A binder for this site on the lineage-specific thermal regulator, a bacterial protein, has to cover aromatic rings and prolines while accommodating the acidic and basic side chains scattered among them. Burying a ring is generally favorable, but burying a charge is costly unless it finds a partner. The binder here is a nanobody, numbered sequentially along its chain, as is the target.

Target: MSDNESLVKNKIKELRKGVLELAVLKIISDSERYGYDIIEVLKDGSLATSEGTIYPLLTRLKNEGLIVYKWEESDKGPPRKYYTISDKGRDLMDELLEEWRKIDSGLRKIIGGR

Starting nanobody: QVQLQESGGGLVQPGGSLRLSCTASESISSLEGMGWYRQISGKERELVARIQTENGKKDYSDSVKGRFTITRDNTKNTVYLQMNSLKRGDTAVYYCNALVEDGLEISQIWGQGTQVTVSS

Predicted structure:
């Protein structure tokens, strides 16, 4: 990988970082999700990412009290883990959505104007 | 990887009791849960009992409810299965099972199994 390609990838990653957290909180707030379901929804929304990115993010959000998980027994296989948003997480998500709308509106004026 | 050491199996008469023990090589408070499965000869392995680590919730198969009790001792890294009122149909290899977080999933770790035989 060239130095320029590495720079571009790193800058794109930084740009996506805050958006990924908001997207994950929103996905989980809409319904309980397996971790792989979260990856699938992100992919469908053109925010495709890897397990290696999502798992540390989910771990951090859990440790911050913004999400919780639960699991249910299975008759034969291991229990399955679901993620859901906490009250604290929903409050944060609401603030982040409001701020995102301001950013989106402002950036559209700068980029395109009308 | 977590290692599990079982003990307490053996031969017992119908109506008798046994207590199985399973000691983990790591703190059981770091596991998602621990429990017991059994394999009756000619059948698939089935859940007998499990205790969830965080909330202490216990789950039992219908065939053992009221007769078996799962407990844990975090200071000894051990879970126990007290088996009372044993029946011939309880004859099986009993496997200790631990649940560990594995990225976005939960994985199972198994003990080697201990034979329980209920026979007169």

On the target, helices contribute Y36, E51 and Y55, strands carry Y69, W71 and K81, and a loop presents E73, P78 and P79. The nanobody meets them mainly through CDR2 and CDR3. Each step mutates the best nanobody so far, called the parent. All structures and changes in binding are predictions, with no measurement behind them.

The first step is E101→Q in CDR3, where the glutamate packs against and hydrogen-bonds to target Y55 and forms a salt bridge with target K81. The mutation is predicted to leave the nanobody binding more tightly, and the variant becomes the parent. Q101 hydrogen-bonds to both target residues, while binder E32 leaves target Y69 to pair with K81, and binder E54 takes over at Y69. The gain may come from this redistribution, which keeps the lysine paired.

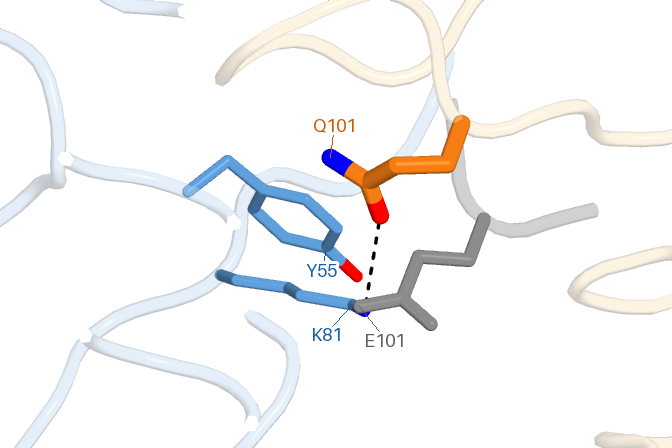
E101→Q beside target Y55 and K81, with the old side chain gray, the new one orange and target residues blue. Dashes in these pictures mark polar contacts in a single prediction; some don't hold up in repeat predictions, and the text doesn't count them.

Next, E105→K reverses the charge of a CDR3 residue that has no steady target contact in this parent. Carrying the lysine, the modelled complex appears more stable, so the mutation is kept. K105 only grazes target Y34 and Y36, too little to explain the gain. One possibility is that a less acidic CDR3 sits more easily near target E51.

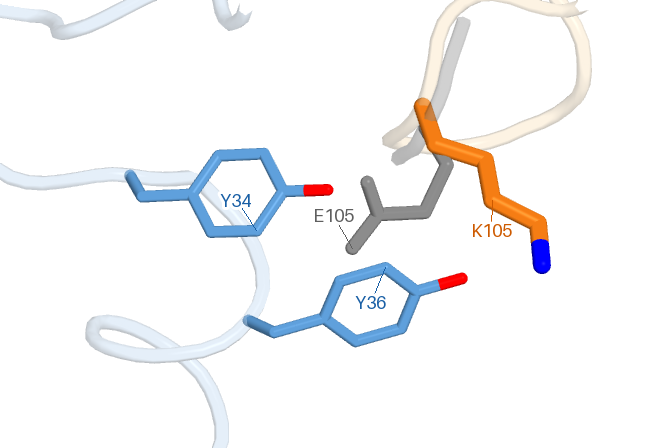
E105→K with target Y34 and Y36.

One step combines Q52→F, G56→N and D59→H in CDR2 with G103→Q in CDR3. In the parent, Q52 rests on target W71, G56 has no lasting contact, D59 lies against the like-charged target E73, and G103 skims target E51 and Y55. This variant is predicted to bind better and becomes the parent. F52 spans target W71 and P79, H59 meets E73 without a negative charge, Q103 packs on E51, and N56 stays clear. Wider nonpolar contact and relieved repulsion are both plausible causes, but no single mutation can take the credit.

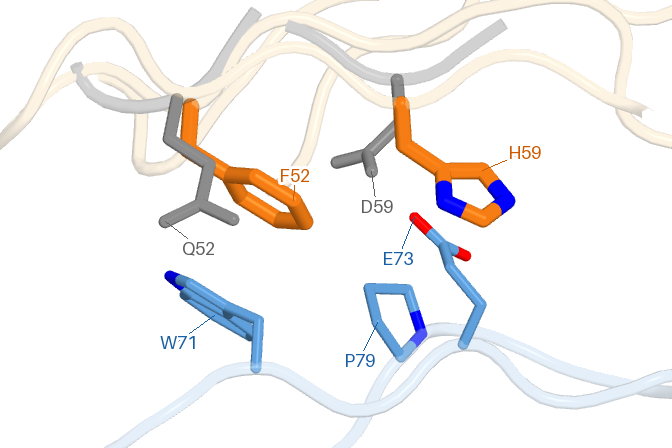
Q52→F and D59→H with target W71, E73 and P79.

R50→Y replaces a CDR2 arginine that lies against target E73 and P79 and forms a salt bridge with E73. Binding is predicted to be much weaker, and the parent stands. Y50 finds no steady partner, and binder H59 also loses E73. A rigid, neutral ring apparently cannot replace a long cation reaching for a carboxylate.

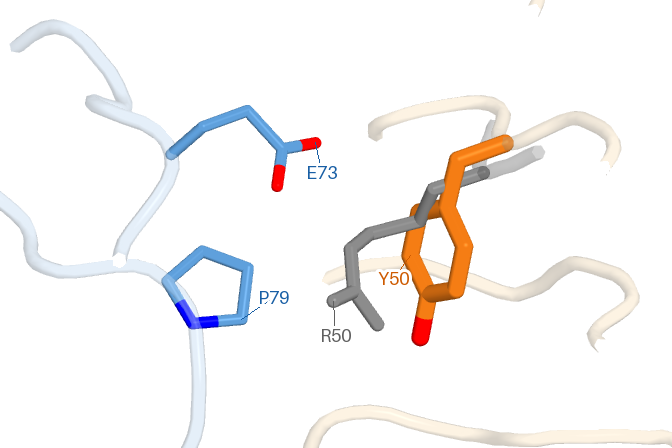
R50→Y with target E73 and P79.

R50→W is then tried with Q103→L, L104→K and I106→W in CDR3. Besides the arginine's salt bridge, this involves Q103 on target E51, I106 on target W71 and P78, and L104, which nestles among target G35, Y36, I39, E51, I54 and Y55. The modelled complex appears far less stable than the parent's. No reliable pose emerges, so the new contacts are unknown. Losing the salt bridge and putting a charge in the leucine's largely nonpolar pocket are both suspect.

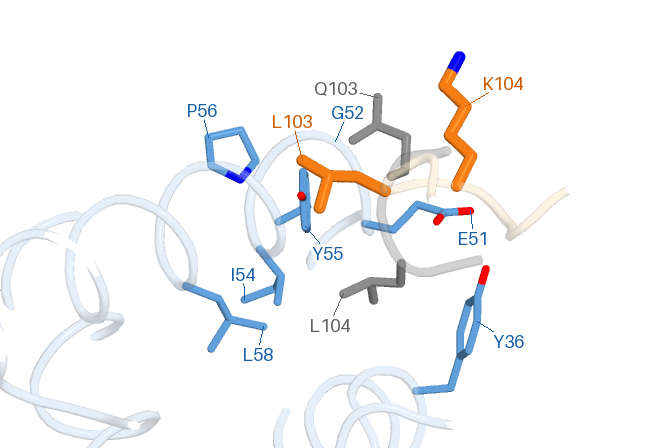
L104→K and Q103→L laid onto the parent's pose, with target residues including Y36, E51, I54 and Y55.

F52→Y adds a hydroxyl to the CDR2 ring that covers target W71 and P79. The variant is expected to bind about equally, and the parent is retained. Y52 preserves both contacts and adds a hydrogen bond to target E73. That bond may merely repay the cost of taking the two polar groups out of water.

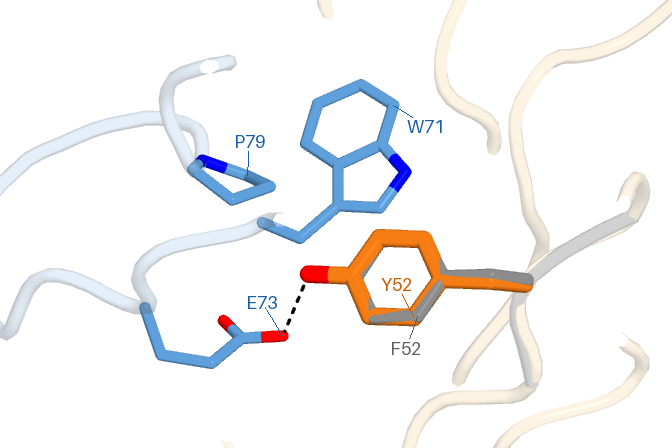
F52→Y with target W71, E73 and P79.

Another step joins E32→G in CDR1 to R50→K, L104→D and I106→F. In the parent, E32 touches target W71 and pairs with target K81, R50 pairs with target E73, L104 fills the helical pocket, and I106 rests on target W71 and P78. Together the mutations are predicted to leave the nanobody binding far less tightly. The variant cannot be placed on the target with confidence. An aspartate in the pocket near target E51 is a likely liability, but the step does not separate it from the others, or show whether lysine alone could serve at position 50.

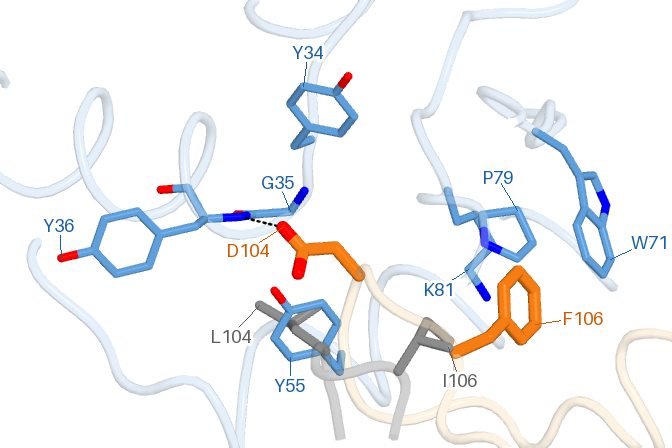
L104→D and I106→F with target residues including Y36, Y55, W71 and P79.

D102→N neutralizes a CDR3 residue that only brushes target E51. With asparagine, the modelled complex appears as stable as the parent's, and the mutation is not adopted. N102 makes the same glancing contact, suggesting that this side chain is too peripheral for its charge to matter much.

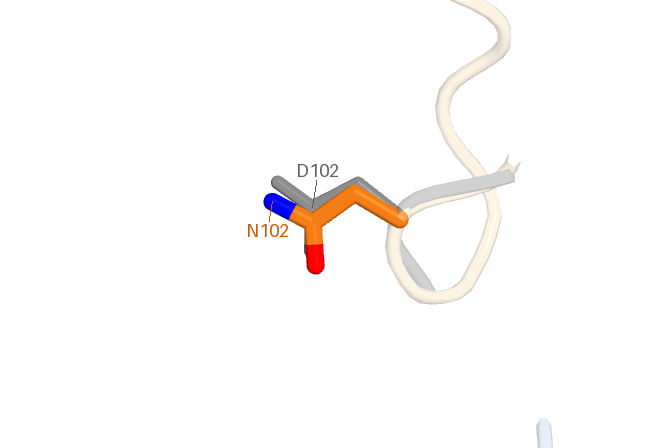
D102→N, with no target residue close enough to be drawn.

R50→H returns to the arginine that pairs with target E73 and lies on target P79. The histidine variant is predicted to bind worse. H50 still touches both residues, but a hydrogen bond to E73 replaces the salt bridge. Keeping these contacts may be why the shorter, mostly neutral histidine costs less than tyrosine does.

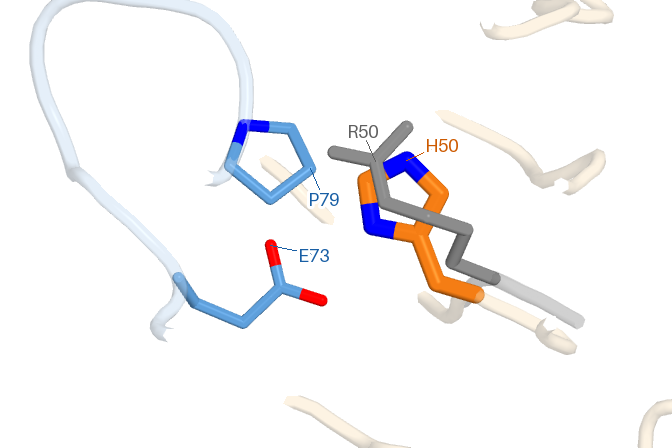
R50→H with target E73 and P79.

L99→E exchanges the CDR3 leucine that packs against target P79 for an acid. The mutation leaves the computed binding much weaker. With no dependable pose for the variant, the reason must be inferred from the parent: a proline ring offers nothing to compensate a carboxylate for the water it would lose.

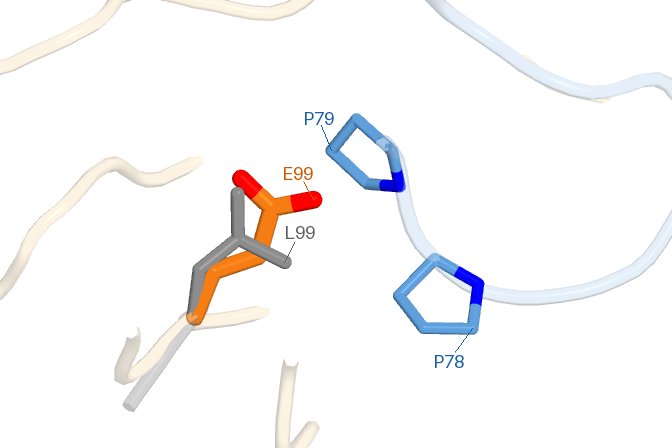
L99→E laid onto the parent's pose, with target P78 and P79.

D102→S shortens the residue at the fringe of target E51. The complex is predicted to be about as stable as before, and the parent stays. S102 remains barely in contact, although neighboring binder Q101 gains a hydrogen bond to target Y55. As with asparagine, the position seems to contribute little.

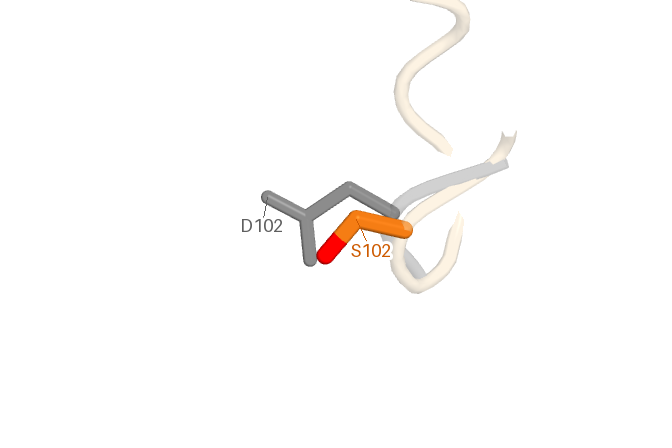
D102→S, with no target residue near enough to be shown.

F52→I puts a branched aliphatic side chain in place of the ring spanning target W71 and P79. The variant is expected to bind far worse. I52 reaches W71 but not P79, and binder framework residue L47 loses its contact with target E73. Since tyrosine is tolerated, the position seems to need the breadth of an aromatic ring as well as nonpolar character.

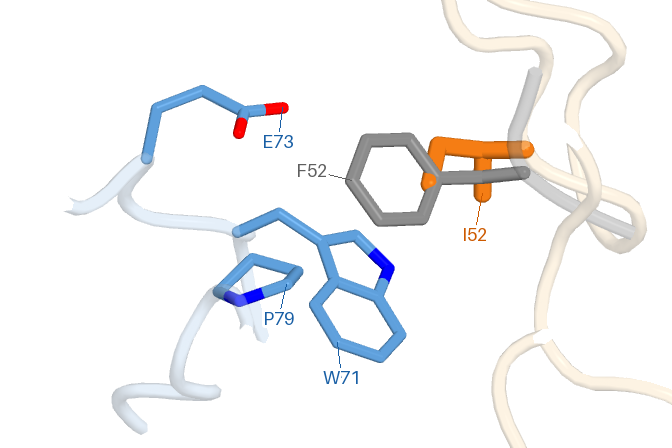
F52→I with target W71, E73 and P79.

F52→L is combined with E54→T in CDR2 and L99→M and Q108→E in CDR3. Besides the ring on target W71 and P79, these replace E54, which pairs with target K62 and hydrogen-bonds to target Y69, and L99 and Q108, which lie on target P79 and P78 respectively. The set is predicted to leave the nanobody binding less tightly. L52 misses P79, T54 trades its former partners for a hydrogen bond to W71, M99 touches both prolines, and E108 stays on P78. New hydrogen bonds from binder R50 and H59 to the target loop apparently fail to offset the missing ring and salt bridge, though the individual costs are unknown.

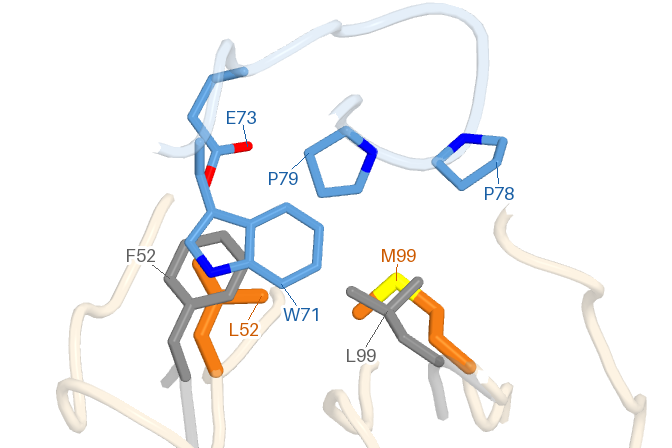
F52→L and L99→M with target W71, E73, P78 and P79.

Q108→Y enlarges the CDR3 residue resting on target P78. The modelled complex appears as stable as the parent's, so glutamine remains. Y108 packs on target G77 and P78 and hydrogen-bonds to the G77 backbone. These extra contacts bring no evident gain, perhaps because they lie at the rim of the interface.

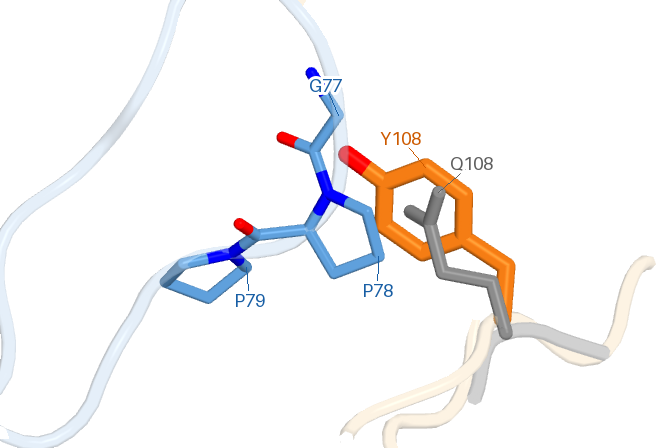
Q108→Y with target G77, P78 and P79.

L99→F, Q101→Y, D102→Y and K105→W make CDR3 strongly aromatic. In the parent, L99 meets target P79, Q101 engages target Y55 and K81, and D102 and K105 hardly reach the target. This variant is predicted to bind much worse. F99 and Y101 both contact target W71, Y101 leaves Y55, Y102 has no steady partner, and W105 hydrogen-bonds to target Y36 and E51. Meanwhile binder I106 loses W71 and binder E54 loses its salt bridge to target K62. The added bulk may shift the nanobody away from its better fit.

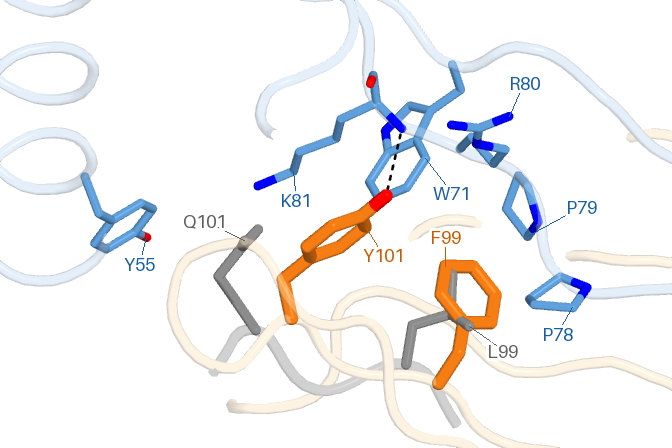
Q101→Y and L99→F with target residues including Y55, W71, P79 and K81.

L104→A trims the CDR3 leucine enclosed by target G35, Y36, I39, E51, I54 and Y55. Predicted binding falls sharply. A104 retains only packing against E51, and the leucine's backbone hydrogen bond to that residue is gone too. This lone mutation suggests that filling the pocket is a major source of stability, consistent with the poor predictions for the sets containing L104→K and L104→D.

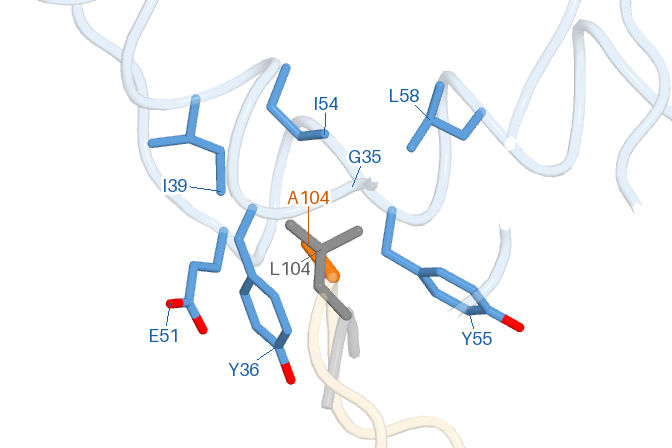
L104→A with target G35, Y36, I39, E51, I54, Y55 and L58.

R50→I offers a purely nonpolar side chain where arginine contacts target E73 and P79. Carrying isoleucine, the modelled complex appears far less stable. I50 scarcely reaches P79, and both it and binder L47 are out of contact with E73. Like tyrosine and histidine, it points to the value of a long, charged partner for that glutamate.

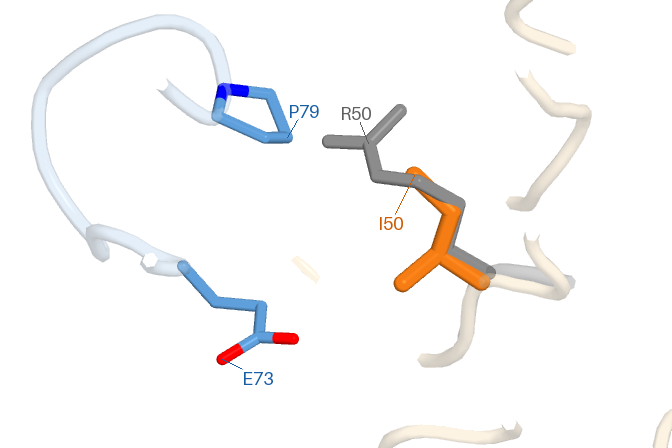
R50→I with target E73 and P79.

I106→T makes the CDR3 residue on target W71 and P78 smaller and more polar. The variant is expected to bind about equally and does not displace the parent. T106 keeps both contacts, although binder Q101 loses its hydrogen bond to target K81. Threonine shares isoleucine's branched shape, which may be enough here.

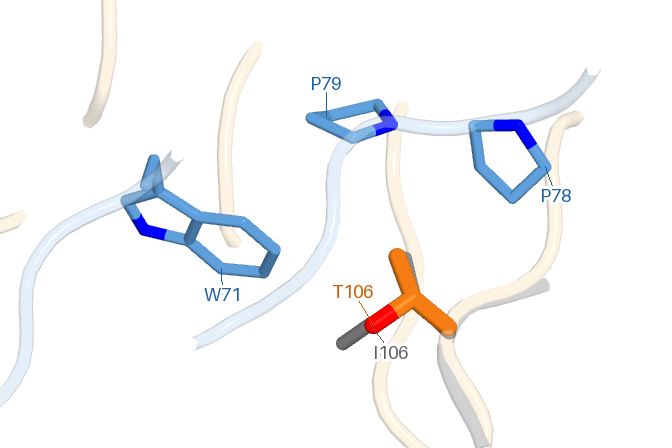
I106→T with target W71, P78 and P79.

Q101→R introduces a positive charge where glutamine packs on target Y55 and hydrogen-bonds to target K81. The mutation is predicted to leave the nanobody binding less tightly. R101 hydrogen-bonds to Y55 and packs against both residues, but its charge lies close to that of K81. Repulsion is the likely cost.

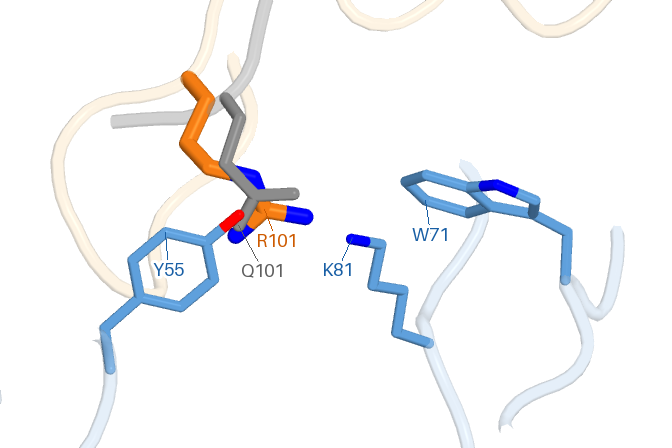
Q101→R with target Y55, W71 and K81.

The best design is therefore the parent established in the third step, carrying Q52→F, G56→N, D59→H, E101→Q, G103→Q and E105→K. It is predicted to bind far better than the starting nanobody, with moderate confidence in the modelled interface.

Final nanobody: QVQLQESGGGLVQPGGSLRLSCTASESISSLEGMGWYRQISGKERELVARIFTENNKKHYSDSVKGRFTITRDNTKNTVYLQMNSLKRGDTAVYYCNALVQDQLKISQIWGQGTQVTVSS

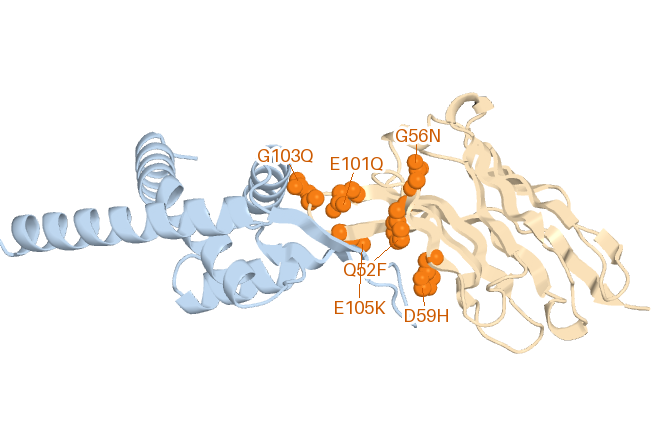
The whole final complex, with the target pale blue, the binder pale orange and side chains that differ from the start as orange spheres.

For this target, the predictions favor a binder with a leucine at position 104 filling the helical pocket, an arginine at 50 paired with target E73, and an aromatic ring at 52 spanning target W71 and P79. They also favor a nonpolar residue at 99 against P79 and a neutral amide at 101 between target Y55 and K81. Lysine is preferred to glutamate at 105, for less certain reasons. Binder E32 and E54 pair with target K81 and K62 in the model, though neither is tested alone. Positions 102, 106 and 108 tolerate the single substitutions tried, with no predicted gain.

The changes to avoid are emptying the pocket at 104, giving up the arginine at 50 or the ring at 52, placing an acid against P79 or a cation beside K81, and crowding CDR3 with several large rings at once. In these predictions, extra contacts do not make up for a poor match of shape or charge.